The target is a protein from Halomicroarcula salinisoli, or possibly one domain of it, annotated as a Tat (twin-arginine translocation) pathway signal sequence. The site combines its C-terminal helix and tail with the start of an earlier helix and nearby strand and loop residues.

Target sequence: MDRREYLTGVSVATATVIAGCLGGSEQFNNFENGLKDNNVDIENVANEERRWVLEYVPRGEGQERINELGEILRIYSDTVPTQEENEDHRRLDIIPLEADGSRSGSLEVDADSARAFRNDEISEEEYIFDVISGSIS

Starting design, a 92-residue minibinder: ESLVELTRRLAREENIDAKIEERNYEIPGYEEGGAVSFRAGRVRIELEVERDDIVLRIRQDERLEPFPIDRENKLFAVRLFLHVVRRAQALQ

A model of the two together, with the target as the first chain:
Amino acid sequence: MDRREYLTGVSVATATVIAGCLGGSEQFNNFENGLKDNNVDIENVANEERRWVLEYVPRGEGQERINELGEILRIYSDTVPTQEENEDHRRLDIIPLEADGSRSGSLEVDADSARAFRNDEISEEEYIFDVISGSIS
Amino acid sequence: ESLVELTRRLAREENIDAKIEERNYEIPGYEEGGAVSFRAGRVRIELEVERDDIVLRIRQDERLEPFPIDRENKLFAVRLFLHVVRRAQALQ
């Protein structure tokens, strides 16, 4: 078995396909990897034109569930593309799944809020508050 | 300072003009209980001291979302409650 540098092919492709379609996906891959590194129970994660979608089974109930949501929000803030990197990206949609597979609601996380937190423009408290209060429509 | 007293003080300091309902009660074996709530149309927001946690509940129509918060983070819980209250007022 050879040791594969997954990135070797990417370097060659980048040099060759200047007009290629290499937009956007690195940040999404970093998001997905961050979730996996933090043991989030991912049912589905999708990279759509205007949004990322996460469907997950919460780790527990009560405080553990809230702590996990906070970790997901931090991971998103760390990985969200800048407007220069992907001007079409608008939000993360988070859909927690209950034990019976039903959806228990959804949270929408504005990319601008995540960017503001990453850039120290708002506090972590304000970032979380905006997400939780956004559940009211 | 109780949940209710802290909520009253912070609402005043932040100039939140909302009619917040207050309940005081005792939880057997624990220091003190209490709850604050606010309703705007189809939205009801409640923050309540329970045995193990302080729980924020956001009810809209038939949907109820609980957000449990460690009891030692009372200030965070009250600030979150008031933030959600302002959001609910803004949607009216």
């Amino acid at each position: 078995m050879d040791r594969r540098e997954y990135l070797t092919g990417v370097s060659v492709a980048t040099a060759t396909v200047i007009a290629g379609c290499l937009g956007g996906s690195e940040q999404f891959n970093n998001f997905e990897n961050g979730l996996k590194d933090n043991n989030v129970d991912i049912e589905n994660v999708a990279n759509e034109e205007r949004r990322w979608v996460l469907e997950y089974v919460p780790r527990g109930e009560g405080q553990e569930r809230i702590n996990e949501l906070g970790e997901i929000l931090r991971i998103y803030s760390d990985t969200v593309p800048t407007q220069e990197e992907n001007e079409d990206h608008r939000r993360l949609d988070i859909i927690p799944l209950e034990a019976d597979g039903s959806r228990s609601g959804s949270l929408e996380v504005d990319a601008d809020s995540a960017r503001a937190f990453r850039n120290d423009e708002i506090s972590e408290e304000e970032y979380i508050f905006d997400v939780i209060s956004g559940s009211i429509s | 300072e109780s949940l209710v007293e802290l909520t009253r003080r912070l609402a005043r300091e932040e100039n939140i003009d909302a009619k917040i309902e207050e309940r005081n009660y005792e939880i057997p074996g624990y220091e003190e209980g209490g709850a604050v709530s606010f309703r705007a149309g189809r939205v009801r927001i409640e923050l309540e001291v329970e045995r193990d946690d302080i729980v924020l509940r956001i009810r809209q129509d038939e949907r109820l979302e609980p957000f449990p918060i460690d009891r030692e983070n009372k200030l965070f819980a009250v600030r979150l409650f008031l933030h959600v209250v302002r959001r609910a007022q803004a949607l009216q």

All structures and outcomes here are computed, with effects on binding judged from models of the complex rather than measured. Each candidate makes one replacement in the parent, the best design so far, and a replacement is carried forward only where stated.

What does L80F do in the binder's second helix?

Result: The modelled interface deteriorates. Both side chains rest against target F129 and I132. Binder R87 gains a hydrogen bond to the target's D130 backbone, but binder R79 loses contact with F129, suggesting that the larger ring disturbs neighbouring packing.

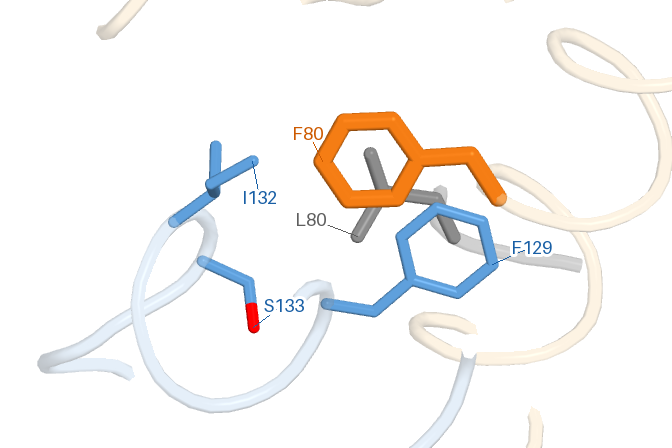
L80F, with the old side chain gray, the new one orange, and target F129, I132 and S133 blue. Here and below, any dashes link polar atoms that lie close in one sampled model; some don't hold up in repeat predictions, and the text doesn't count them.

How does R63F fare in the binder's fifth strand?

Result: It is predicted to be neutral. Arginine hydrogen-bonds to the backbone of target S135, whereas phenylalanine finds no lasting partner, so that bond appears dispensable.

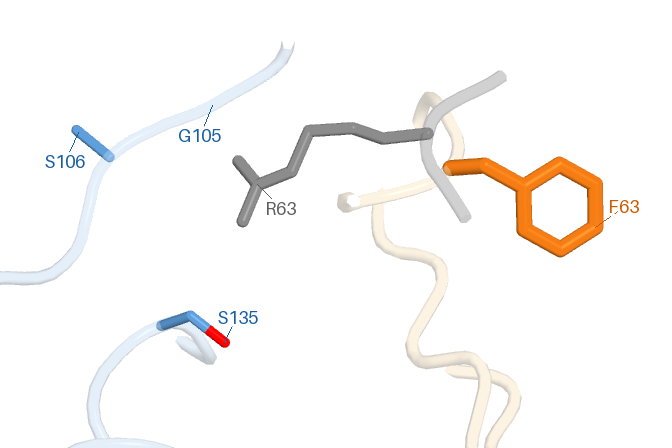
R63F beside target G105, S106 and S135.

What follows from R87K in the second helix?

Result: The replacement is predicted to be tolerated. Arginine lies against target S133 and I136. Lysine gives up I136 but keeps S133 and hydrogen-bonds to its backbone, plausibly an even trade.

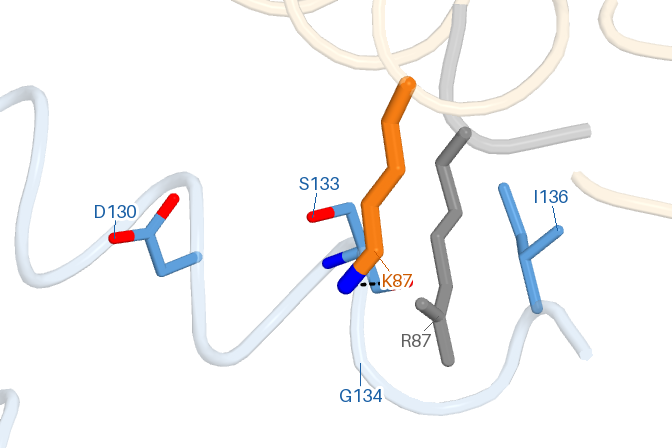
R87K with target D130, S133, G134 and I136.

What is the effect of P66V in the fifth strand?

Result: The candidate outperforms the parent in silico and replaces it. Neither residue consistently touches the target, but neighbouring binder E65 gains a hydrogen bond to the backbone of target S106. Removing proline's constraint may let the strand settle more favorably.

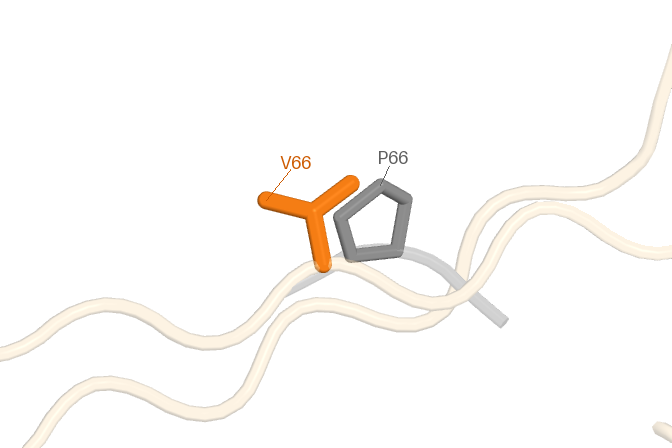
P66V, with no target residue near enough to draw.

How does P68G, further along that strand, compare?

Result: It is predicted to be beneficial and is kept. Proline sits against target G62, while glycine makes backbone-to-backbone hydrogen bonds with target E61 and Q63. Glycine has the amide hydrogen that proline lacks, and its flexibility and small size probably let the two main chains meet.

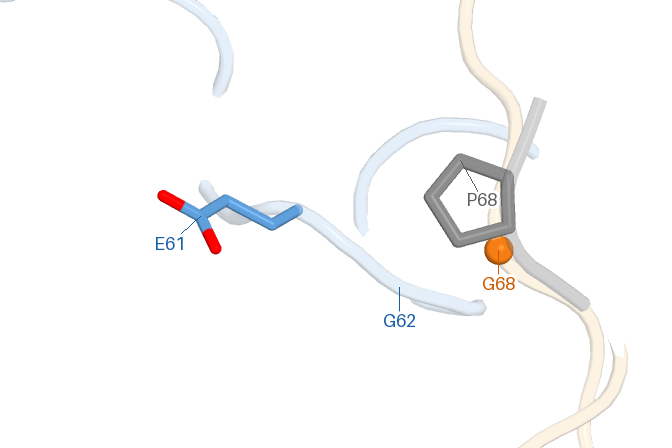
P68G next to target E61 and G62.

What happens with H83K in the second helix?

Result: The modelled interface holds level. Both residues contact target F129, and histidine's hydrogen bond to target D130 becomes a salt bridge. Either polar pairing seems to serve.

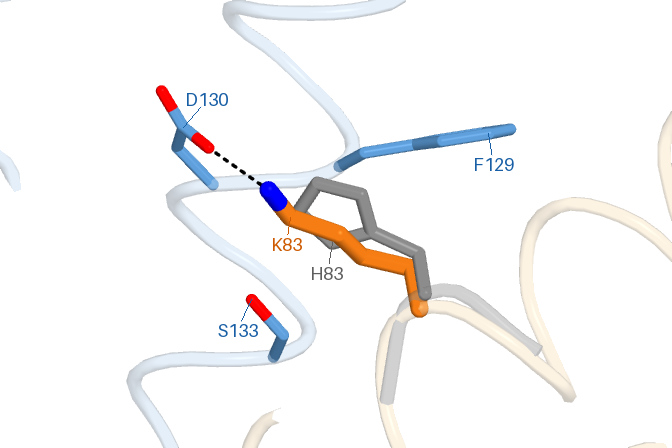
H83K with target F129, D130 and S133.

What does R87K do now that the parent carries V66 and G68?

Result: It is again predicted to be neutral. Lysine keeps arginine's contacts with target S133 and I136 but loses a hydrogen bond to the I136 backbone, apparently at little cost.

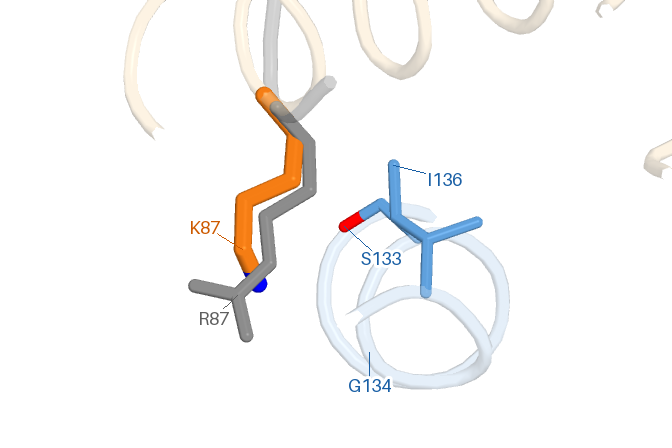
R87K alongside target S133, G134 and I136.

How does I27E, in a binder loop, affect the design?

Result: The candidate matches the parent in silico. Neither residue engages the target steadily, which may be why the added charge makes little difference.

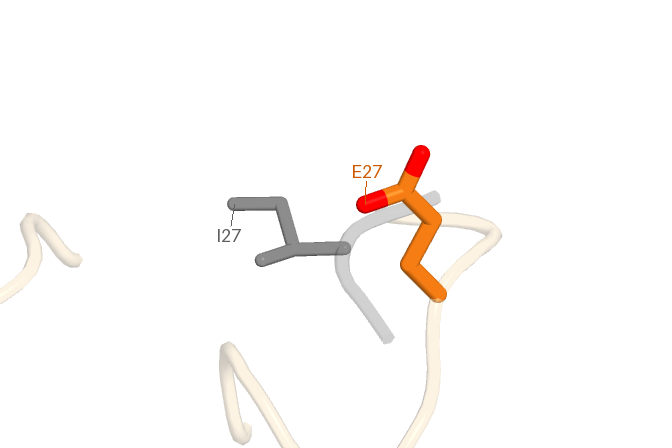
I27E, with no target residue in drawing range.

What comes of F67R in the fifth strand?

Result: It is predicted to be severely damaging. Phenylalanine nestles against target I66 and I132, whereas arginine only grazes target G62 and I66. Binder L64 and V66 pick up target L107 and I132 respectively, while binder Q60 loses target I136. A charged group probably cannot replace a ring that bridges hydrophobic residues from two helices.

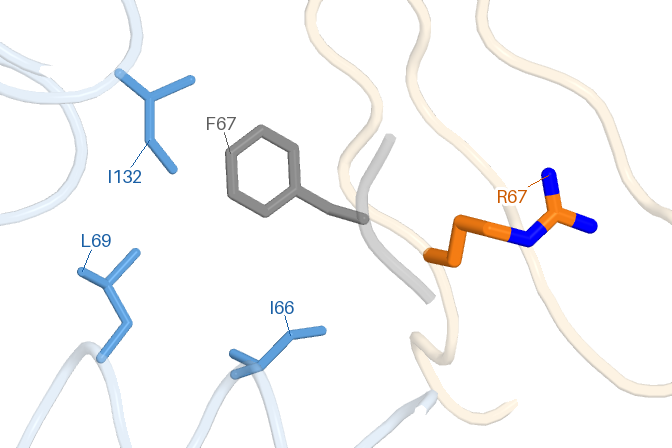
F67R with target I66, L69 and I132.

How does V84R in the second helix turn out?

Result: The modelled interface deteriorates sharply. Valine sits against target S133, but with arginine the binder cannot be placed reliably, so its contacts are unknown. There may be too little room for a long, charged side chain.

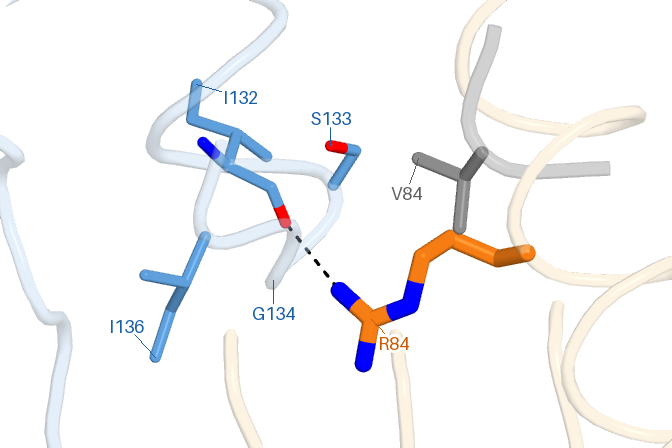
V84R near target I132, S133, G134 and I136.

What does V66I do in the binder's fifth strand?

Result: It is predicted to be tolerated. Valine now just brushes target R65, and isoleucine has no persistent contact. Their equivalence fits the idea that the earlier gain came from exchanging proline for a strand-favoring residue.

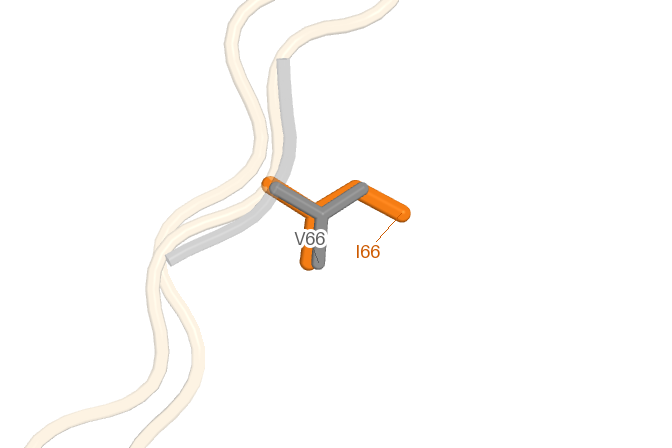
V66I, with no target residue close enough to show.

How does L91F fare in the second helix?

Result: The candidate underperforms in silico. Leucine touches target I136 and S137, but phenylalanine keeps only I136, and binder R87 loses its hydrogen bond to that residue's backbone. New contacts from binder Q60 and R63 to target S137 apparently fail to offset a poorer fit at the tail.

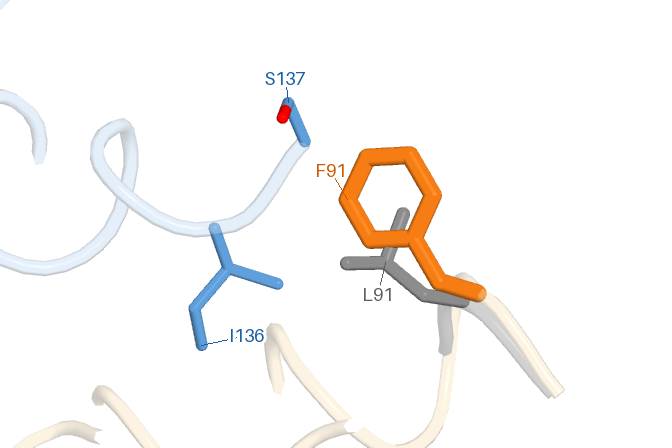
L91F beside target I136 and S137.

What follows from G68S in the fifth strand?

Result: It is predicted to be deleterious. The backbone hydrogen bonds to target E61 and Q63 give way to simple contact with G62, as seen with proline. Serine also has an amide hydrogen, so glycine's advantage probably depends on its size or conformational freedom.

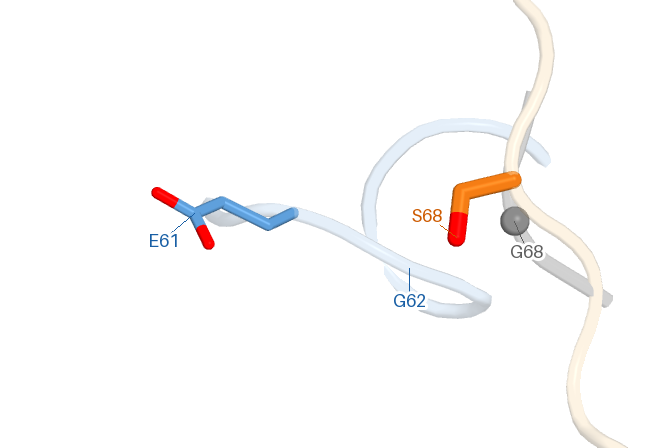
G68S with target E61 and G62.

What is the effect of L91R in the second helix?

Result: The modelled interface deteriorates. Arginine only skims target I136 and S137, where leucine sits closely, and binder R87 loses its hold on I136. This seems to outweigh binder I58 reaching I136 and binder Q60 and R63 gaining hydrogen bonds to S137. Together with L91F, it suggests that the tail suits a medium-sized aliphatic residue.

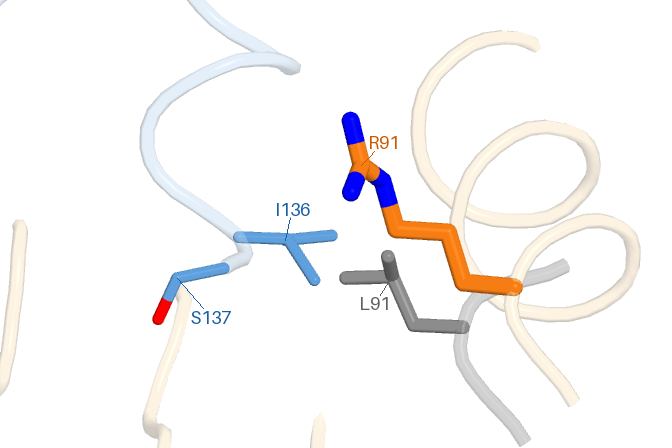
L91R next to target I136 and S137.

How does R79K, earlier in that helix, compare?

Result: The replacement is predicted to be neutral. Lysine preserves both the salt bridge to target E125 and the contact with target F129, so a positive charge on a long side chain appears sufficient.

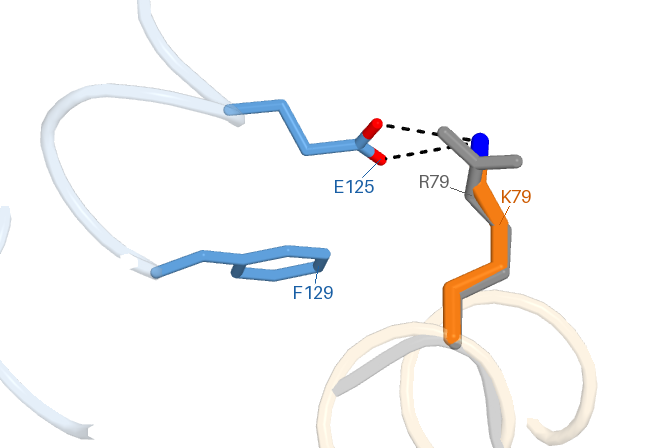
R79K with target E125 and F129.

What happens with H83F, one helical turn along?

Result: It is predicted to be damaging. Phenylalanine keeps target F129 and also lies against D130 and S133, but it cannot form histidine's hydrogen bond to D130. Since lysine is tolerated here, the target's carboxylate probably needs a polar partner.

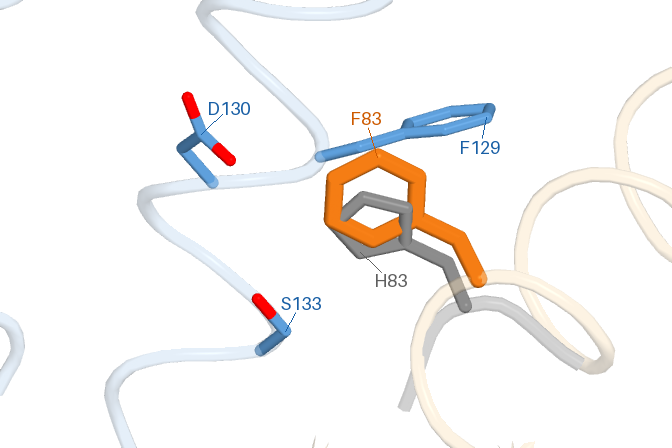
H83F alongside target F129, D130 and S133.

What does E65M do in the binder's fifth strand?

Result: It is predicted to be advantageous, and the candidate becomes the parent. Glutamate forms a salt bridge with target R65 and a hydrogen bond to the target's S106 backbone. Methionine instead tucks against target G105 and L107. Covering this nonpolar surface may be worth more than polar bonds that compete with water.

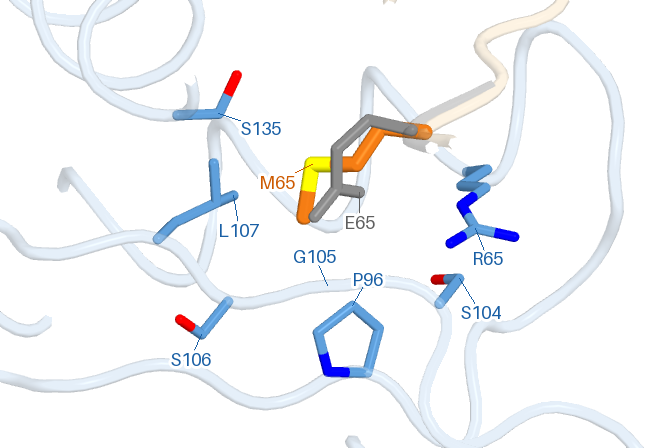
E65M with target residues including R65, G105, S106 and L107.

How does Q60W fare in the binder's fourth strand?

Result: In silico, it underperforms the parent. Tryptophan keeps contact with target I136 and adds S135, but loses glutamine's hydrogen bond to the target's S137 backbone. The extra bulk seems a poor substitute for that bond.

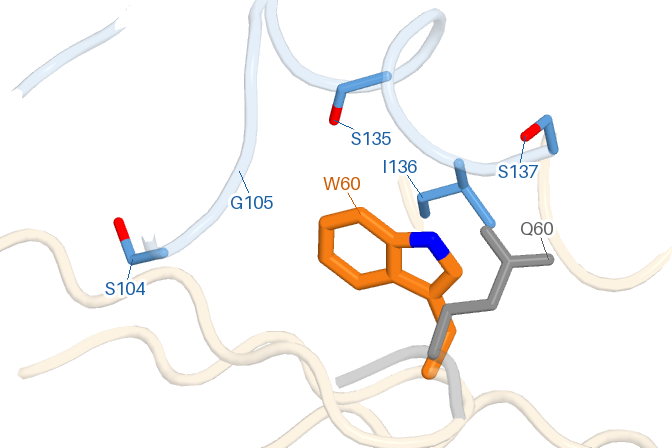
Q60W with target residues including S135, I136 and S137.

The best design carries P66V, P68G and E65M, and it far outperforms the starting design in silico.

Final sequence: ESLVELTRRLAREENIDAKIEERNYEIPGYEEGGAVSFRAGRVRIELEVERDDIVLRIRQDERLMVFGIDRENKLFAVRLFLHVVRRAQALQ

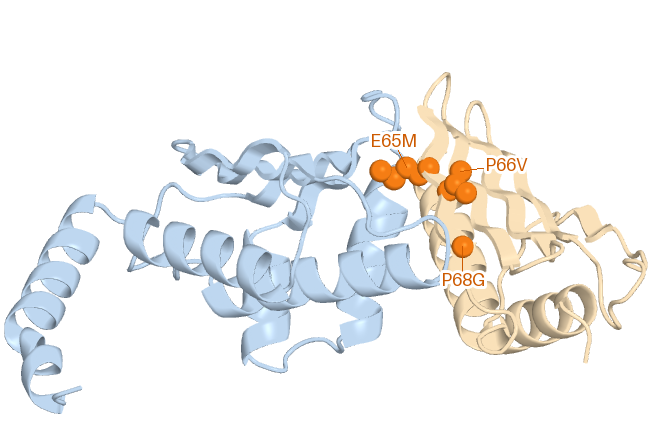
The whole final complex, with the target pale blue, the binder pale orange and the side chains that differ from the start as orange spheres.

For this target, the predictions favor a binder that presents a strand and a helix together. On the strand, they favor methionine at 65 against target G105 and L107, valine or isoleucine at 66, and phenylalanine at 67 spanning target I66 and I132. Glycine at 68 is preferred for backbone pairing with target E61 and Q63.

Along the helix, they favor a positive residue at 79 facing target E125, leucine at 80 against target F129 and I132, and histidine or lysine at 83 for target D130. Binder F76 also contacts target I66 and F129, though no replacement tests it. A compact valine at 84 suits target S133, and either arginine or lysine serves at 87. Leucine at 91 and glutamine at 60 hold the target's terminal I136 and S137.

The models argue against arginine at the binder's hydrophobic positions 67, 84 and 91, proline at 66, and proline or serine at 68. They also disfavor larger aromatic side chains at 60, 80, 83 and 91, even where these bring new contacts.